# A nanobody against Rhodobacterales dihydrodipicolinate reductase

A tryptophan stands out among the strand residues at this site on Rhodobacterales dihydrodipicolinate reductase, in the company of other hydrophobic side chains and several arginines. All structures and binding effects described here were computed, and none was measured.

Target, possibly a single domain of the protein: MFTTLRLGLAACLTAMLPAMAAAELAKLDSRSGFVTAVAGKTLAIPLYGIRLQVSGDGKIRGKAVGRPVKGDWTWQGGFFCRTLFWGEREFPYNCQRVDLGGDTIRFTSDRGAGRSADFDLR

Starting nanobody: QVQLQESGGGLVQTGGSLRLSCKASGRSISTYDMAWSRQAPGKQREFVASIFWSDGSPYYSGSVKGRFTVSRDNAKETVYLQMNDLKPEDSAVYYCAALDFEGGTGILDFTDYWGRGTQVTVSS

Structure prediction before any mutation:
Amino acid sequence: MFTTLRLGLAACLTAMLPAMAAAELAKLDSRSGFVTAVAGKTLAIPLYGIRLQVSGDGKIRGKAVGRPVKGDWTWQGGFFCRTLFWGEREFPYNCQRVDLGGDTIRFTSDRGAGRSADFDLR
Amino acid sequence: QVQLQESGGGLVQTGGSLRLSCKASGRSISTYDMAWSRQAPGKQREFVASIFWSDGSPYYSGSVKGRFTVSRDNAKETVYLQMNDLKPEDSAVYYCAALDFEGGTGILDFTDYWGRGTQVTVSS
Repeated sequence: MFTTLRLGLAACLTAMLPAMAAAELAKLDSRSGFVTAVAGKTLAIPLYGIRLQVSGDGKIRGKAVGRPVKGDWTWQGGFFCRTLFWGEREFPYNCQRVDLGGDTIRFTSDRGAGRSADFDLR
Repeated sequence: QVQLQESGGGLVQTGGSLRLSCKASGRSISTYDMAWSRQAPGKQREFVASIFWSDGSPYYSGSVKGRFTVSRDNAKETVYLQMNDLKPEDSAVYYCAALDFEGGTGILDFTDYWGRGTQVTVSS
């Protein structure tokens, strides 16, 4: 006596929470957009103990791997251009492409042709 | 290329101590800043401690300051992390890193070399 148990077609009422689309990084084109993104925020790479503040008055301050960071920046032609010191080490003047998405800000050196670094905005 | 191998991890009770070692090979680490990071399950890897090549000065995250001590022995190509008063929240894979900041062009730009990690488990 074989009873075939057929599971009825239950409409799957999984409450599909909408997948929150990960914000794609998009280029920041304006100084005002850049300042809005960074003002009052900490730019962090926790892996290396990097915590920086970039202020609308053109200053960079913070610490990286236990040494102080001091710098100056300007916005030129859609690029973030900066000179900075990490402790005694001078990092040369460089203009960088800036991309933003969600709580991530990316700086790409050499006007976008160089290396990238991603910071958490906190 | 620098190659790094961590050792000294294991199981320890709350309040106990461990000493981690990070042995370097391939190149001397005498001119590299050295760091320790850790990653607990489900968390981002986080900075623990660093020690600078130029003056040997250490730096610690707030969560470990006063309990952990970083040191280096350049003659042995080794960096140490002495961990005292261990807590369950210190349980993680601990990674050693060598950091080369020479010639950076980004906001902060460097080359990093990482070990495979060593597991530290602190039981109640």

Numbering is sequential along each chain and follows no antibody scheme. Each trial modified the best design so far, and its replacements were carried forward only where stated.

## The CDRs along the target's strands

Trial 1 made D33I/S54R/L99V/T105N. D33 in CDR1 had grazed target W86, and S54 in CDR2 had grazed target R67. In CDR3, L99 had rested on target Y48 and V65, and T105 had made a backbone hydrogen bond to target R82. The replacements neither helped nor hurt predicted binding. I33 met target V65 and W86, and N105 moved to target R115 and S116. However, R54 found no stable partner, V99 lost target V65, and framework F47 lost its backbone bond to target P46. Gains and losses may have cancelled.

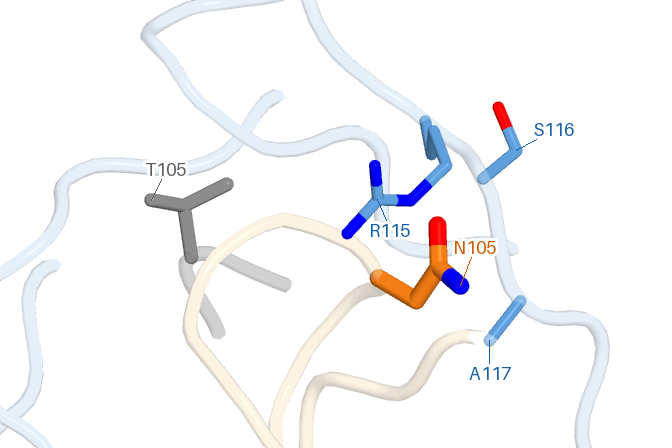
T105N near target R115, S116 and A117, with the old binder overlaid on the new pose (old side chain gray, new orange, target blue). These views use one predicted model apiece and draw its polar contacts as dashes; the discussion ignores those that don't recur across predictions.

Trial 2 made S54D alone, at the serine bordering target R67. Predicted binding was judged equivalent. D54 formed a salt bridge with that arginine, but binder D55 already supplied one, so another probably added little.

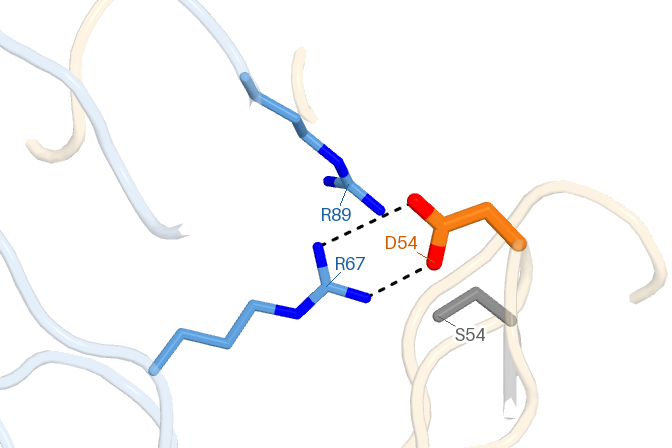
S54D with target R67 and R89.

Trial 3 made S54D/I107L. Besides the serine near target R67, this changed a CDR3 isoleucine lying against target L52, F107 and F119, its backbone bonded to target Q96. Modelled binding stayed about the same. L107 kept those contacts, as its similar size would suggest. D54 again paired with target R67, and binder D33 with target R89, to no evident benefit.

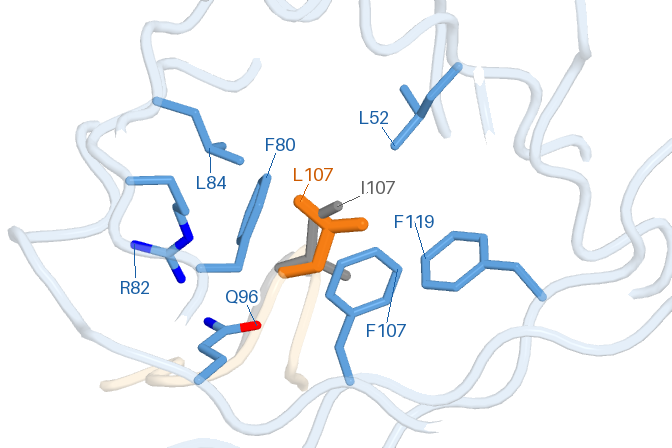
I107L among target L52, Q96, F107 and F119.

Trial 4 made Y59M/G104L/I107V/D112E. Y59 had covered target G66, G104 had brushed target F91, I107 had occupied its hydrophobic patch, and D112 had hydrogen-bonded to target Y48. The set hurt predicted binding. The complex could not be modelled reliably, so no replacement could be singled out.

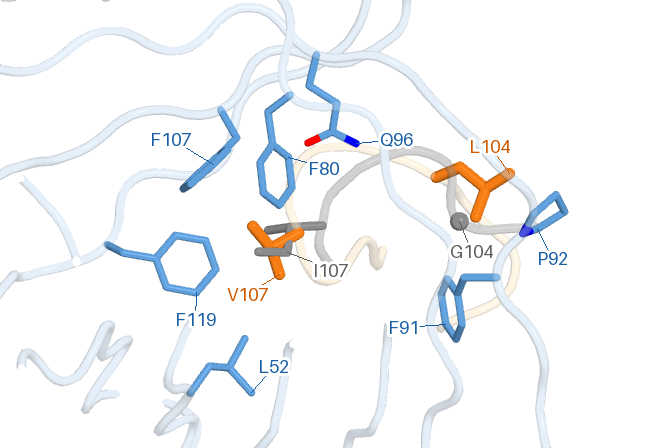
I107V and G104L with target L52, F91, F107 and F119.

## CDR3 and the hydrophobic face

Trial 5 made S28T/G104V/G106F/I107L. S28 in CDR1 had no lasting contact, G104 skirted target F91, G106 made backbone bonds to target R82 and Q96, and I107 lay against target L52, F107 and F119. Predicted binding was judged far better, and this became the best design so far.

The pose shifted. V104 made a backbone bond to target R89, F106 met target S109, and L107 moved onto target W86 and F91, while T28 stayed free. Binder F47, Y59 and L108 gained target V65, R67 and I45 respectively, although D112 and W114 stopped packing against target Y48. Replacing flexible glycines with hydrophobic residues may have settled the loop into a better fit. I107L had not helped in trial 3, but no single replacement could be credited here.

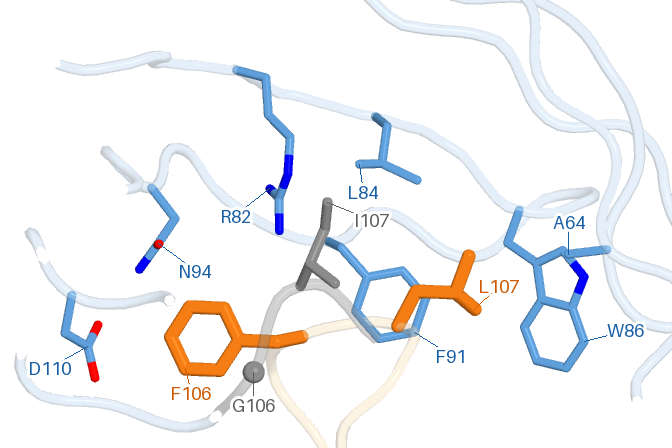
I107L and G106F near target R82, L84, W86 and F91, with the old binder overlaid on the new pose.

Trial 6 made T105L, where the threonine lightly touched target F91 and P92. Modelled binding deteriorated sharply. L105 reached target I50, A64 and W86, but the pose moved, and framework S37 and F47 lost their hydrogen bonds to the backbone of target L47 and P46. Burying the leucine apparently came at the expense of that anchoring.

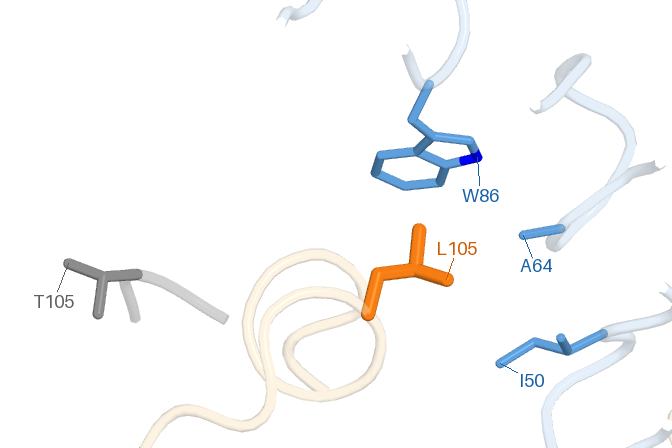
T105L with target I50, A64 and W86, with the old binder overlaid on the new pose.

Trial 7 made F106W/L108N. F106 had touched target S109, and L108 had nestled among target I45, I50, A117 and F119. The pair hurt predicted binding. W106 reached target R82, L84, A117 and F119, and binder L107 gained contacts, but N108 held only target I45 and A117. A polar amide probably suited this greasy patch poorly, though the tryptophan may share the blame.

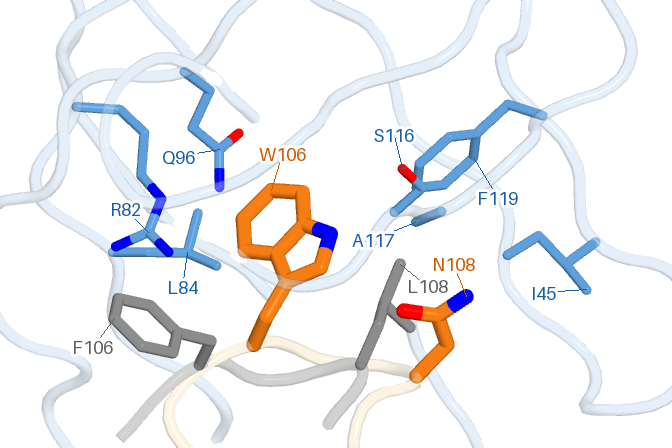
F106W and L108N near target I45, R82, L84, A117 and F119.

## CDR2 and the neighbouring loops

Trial 8 made W53S, at a CDR2 position with no persistent target contact. Predicted binding was judged far worse. S53 also stayed clear of the target, yet binder Y59, V104 and F106 lost their contacts with target R67, R89 and S109 respectively. The effect seemed indirect, and the contacts did not reveal its cause.

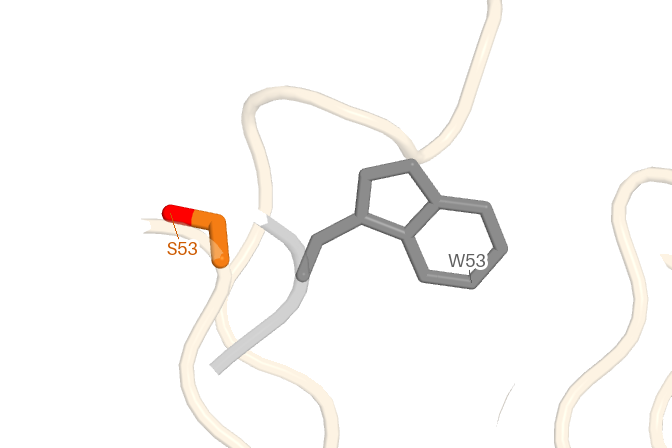
W53S, with the old binder overlaid on the new pose and no target residue close enough to draw.

Trial 9 made D33Y/F101W/V104F/F106K. D33 had grazed target R67 and W86, F101 had leaned on target W86, and F106 on target S109. F101 and V104 both made backbone bonds to target R89. Modelled binding deteriorated greatly. In a shifted pose, Y33 and W101 met target W86, but the bonds to target R89 vanished, as did binder F47's bond to target P46. F104 lost contact, and K106 only skimmed target R115, S116 and A117. The added bulk may have displaced the loops, and lysine beside an arginine may have been unfavorable.

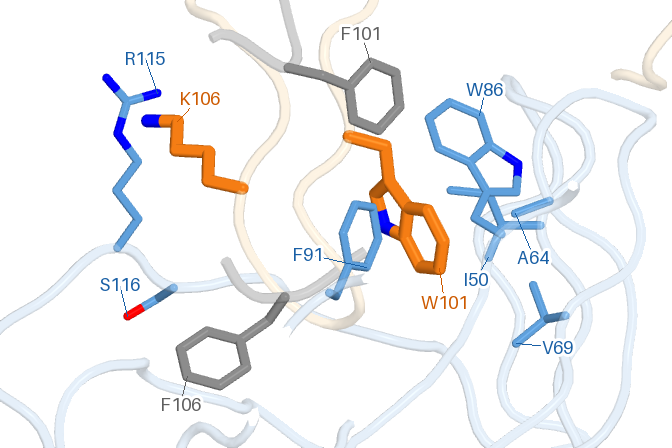
F106K and F101W near target W86, F91, R115 and S116, with the old binder overlaid on the new pose.

Trial 10 made S50T/Y59E/V104N/D112V. S50, V104 and D112 had hydrogen-bonded to target V65, R89 and Y48 respectively, while Y59 covered target G66 and R67. The set hurt predicted binding badly. No dependable pose emerged, perhaps because so many separate contacts were disturbed together.

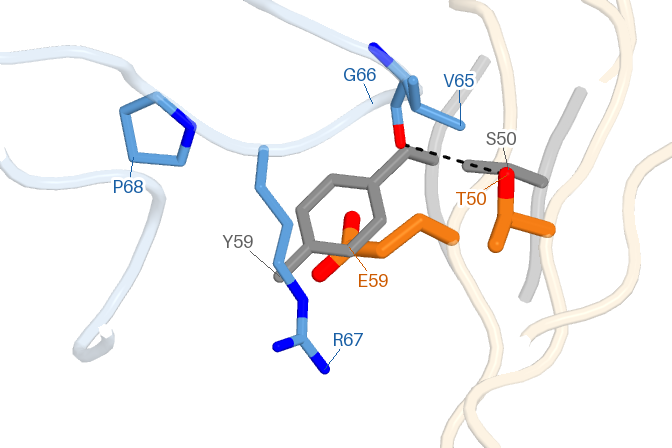
Y59E and S50T beside target V65, G66, R67 and P68.

## The patch around target F119

Trial 11 made L108V, changing the leucine among target I45, I50, A117 and F119. Predicted binding was judged far worse, and the binder could not be placed reliably. Valine is also hydrophobic, but shorter and branched next to the backbone, so reach and shape probably mattered here.

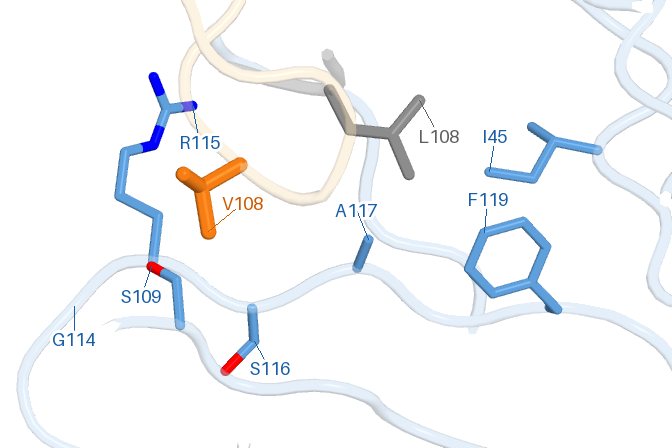
L108V near target I45, A117 and F119, with the variant overlaid on the earlier design's pose.

Trial 12 made S57G/L108F, changing the same leucine and a CDR2 serine with no regular target partner. Modelled binding improved, making this the best design so far. F108 contacted target I50, L52, A117 and F119, and binder F106 gained target R115. The ring plausibly filled the patch more fully. G57 touched nothing consistently, although an indirect contribution could not be excluded.

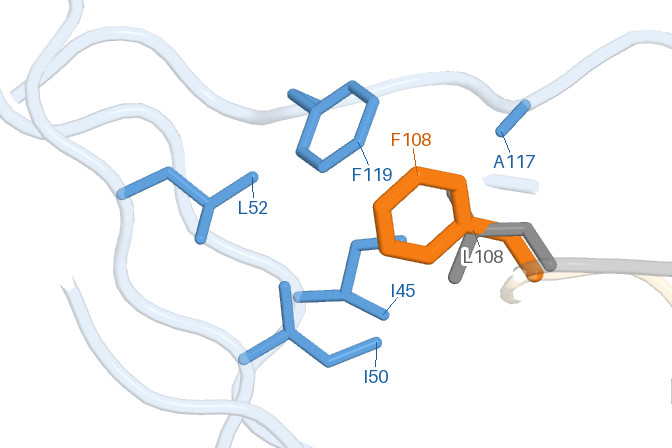
L108F among target I45, I50, L52, A117 and F119.

Trial 13 made S50R/Y59P/F108P/F110Q. S50 had bonded to the backbone of target V65, Y59 had covered target G66 and R67, F108 had filled the patch at target F119, and F110 had rested on target Y48. The set greatly hurt predicted binding and left the pose uncertain. Losing the aromatic rings and restricting the backbone with prolines were both plausible causes.

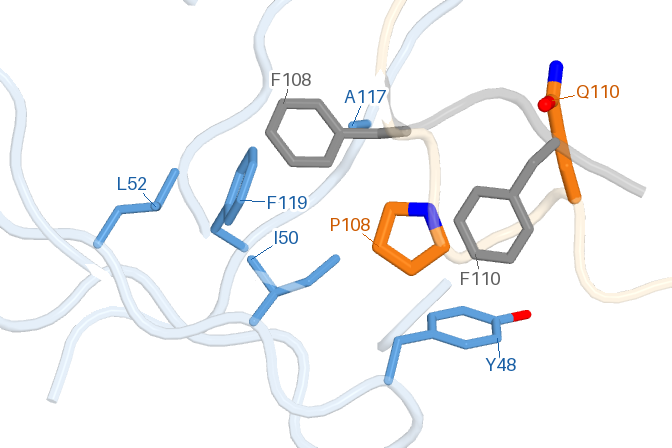
F108P and F110Q near target Y48, I50, L52 and F119, with the variant overlaid on the earlier design's pose.

## Around target W86 and R89

Trial 14 made V104S/T105S. V104 had made a backbone bond to target R89, and T105 had brushed target F91. Predicted binding was judged worse. Both serines kept those contacts, but binder F47 lost target Y48 and binder F106 lost target R115. Removing the branched side chains may have loosened the loop.

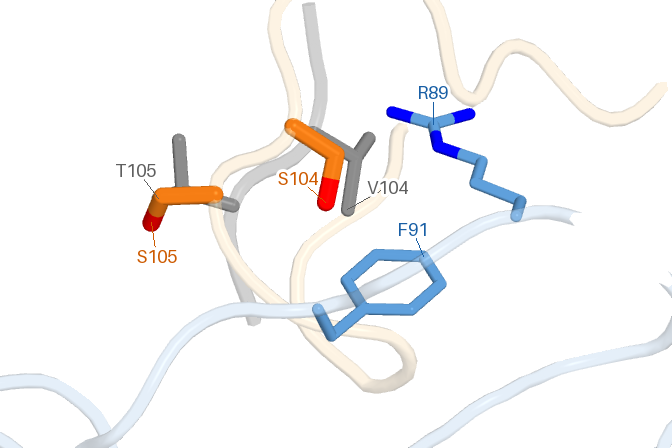
V104S and T105S with target R89 and F91.

Trial 15 made F101M/L107M. F101 had leaned on target W86 with its backbone bonded to target R89, and L107 had fitted against target L84, W86 and F91. Modelled binding deteriorated. M101 retained both partners, whereas M107 left its cluster for target F119, and binder F106 lost target R115. Flexible methionines may have held the loop less firmly.

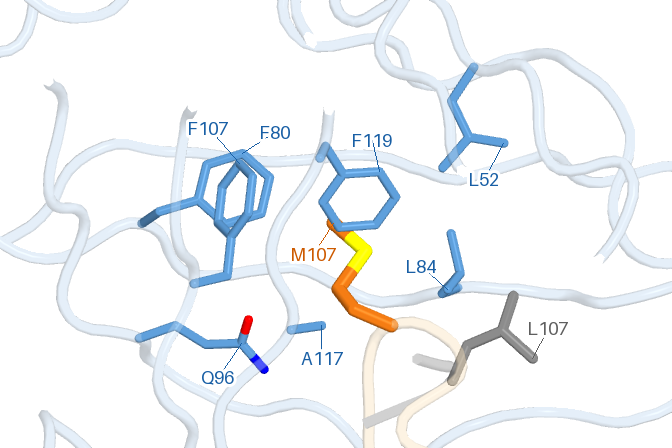
L107M near target L52, L84, F107 and F119, with the old binder overlaid on the new pose.

Trial 16 made S50T/F101I/G103Y/F110Y. S50 had bonded to target V65, F101 had engaged target W86 and R89, G103 had grazed target R89, and F110 had lain against target Y48. The set hurt predicted binding severely. Without a trustworthy pose, the cause remained unresolved.

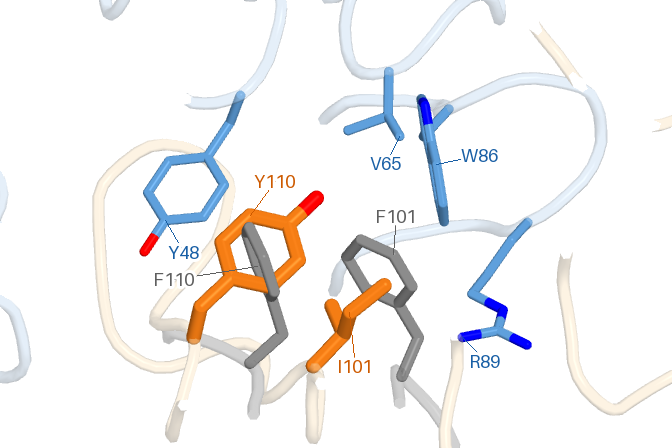
F101I and F110Y with target Y48, V65, W86 and R89.

## CDR2 and the CDR3 hydrophobic cluster

Trial 17 made W53S again, now alongside G57 and F108, with the tryptophan still lacking a stable target contact. Predicted binding was judged better, and the variant became the best design so far. S53 gained no partner, so the contacts did not explain the reversal from trial 8. The effect apparently depended on the surrounding sequence, possibly on nearby G57.

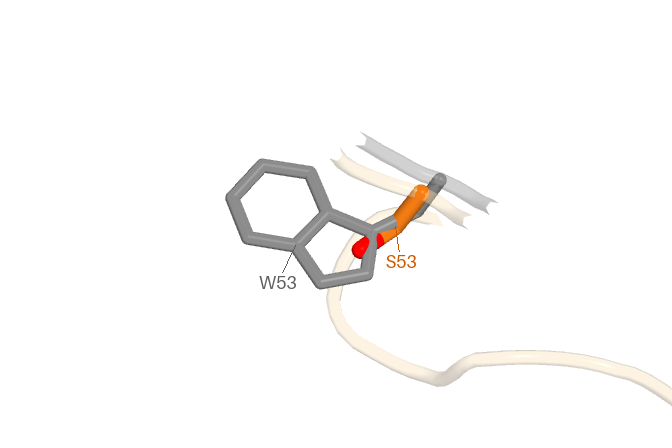
W53S, with no target residue close enough to draw.

Trial 18 made F101Y/F106W/L107I/F108A. F101 had engaged target W86 and R89, and F106 had spanned target S109 and R115 to A117. L107 had touched target L84, W86 and F91, and F108 target I50, L52, L84 and F119. Modelled binding deteriorated sharply. Y101 kept its contacts, W106 moved to target R82, L84, F107 and F119, and I107 exchanged target L84 for L52. A108 retained only target F119, while framework S37 and W114 lost target L47 and Y48 respectively. Emptying the patch at position 108 probably contributed, consistent with the other small side chains tried there.

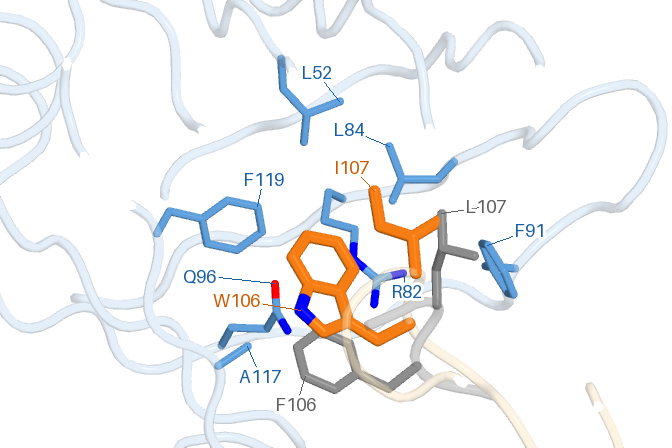
F106W and L107I near target L52, R82, L84, F91 and F119.

## What the target wants from a binder

The best design overall came from trial 17 and carried S28T/W53S/S57G/G104V/G106F/I107L/L108F. Its interface was modelled with confidence, and its predicted binding was far better than that of the start.

Final nanobody: QVQLQESGGGLVQTGGSLRLSCKASGRTISTYDMAWSRQAPGKQREFVASIFSSDGGPYYSGSVKGRFTVSRDNAKETVYLQMNDLKPEDSAVYYCAALDFEGVTFLFDFTDYWGRGTQVTVSS

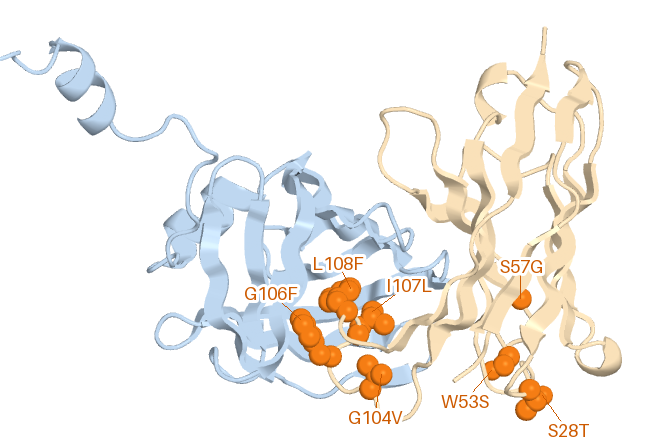
The final complex, with the target pale blue, the binder pale orange and side chains that differ from the start as orange spheres.

The predictions favored a hydrophobic CDR3 spread across the target's strands. Binder position 108 suited a large nonpolar side chain, with phenylalanine against target I50, L52, L84 and F119. Leucine at 107 covered target L84, W86 and F91, and phenylalanine at 106 lay along target S109 and R115 to A117. Binder F101 met target W86 and, like V104, made a backbone bond to target R89. Much of this evidence came from combined replacements.

The favored designs also kept the surrounding contacts. Framework S37 and F47 bonded to the backbone of target L47 and P46, and binder F110, D112 and W114 gathered around target Y48. Binder S50, F52 and Y59 followed target V65 to P68, while binder D55 and D109 formed salt bridges with target R67 and R115.

The predictions argued against shortening binder position 108 or placing leucine at 105, and less directly against a polar residue at 108 or tryptophan or lysine at 106. An extra salt bridge to target R67 brought no predicted gain, and new hydrophobic contacts did not pay when the framework's backbone bonds were lost. Serine at binder position 53 was favored only in the design that already carried G57 and F108, so even a residue away from the target had to be judged in context.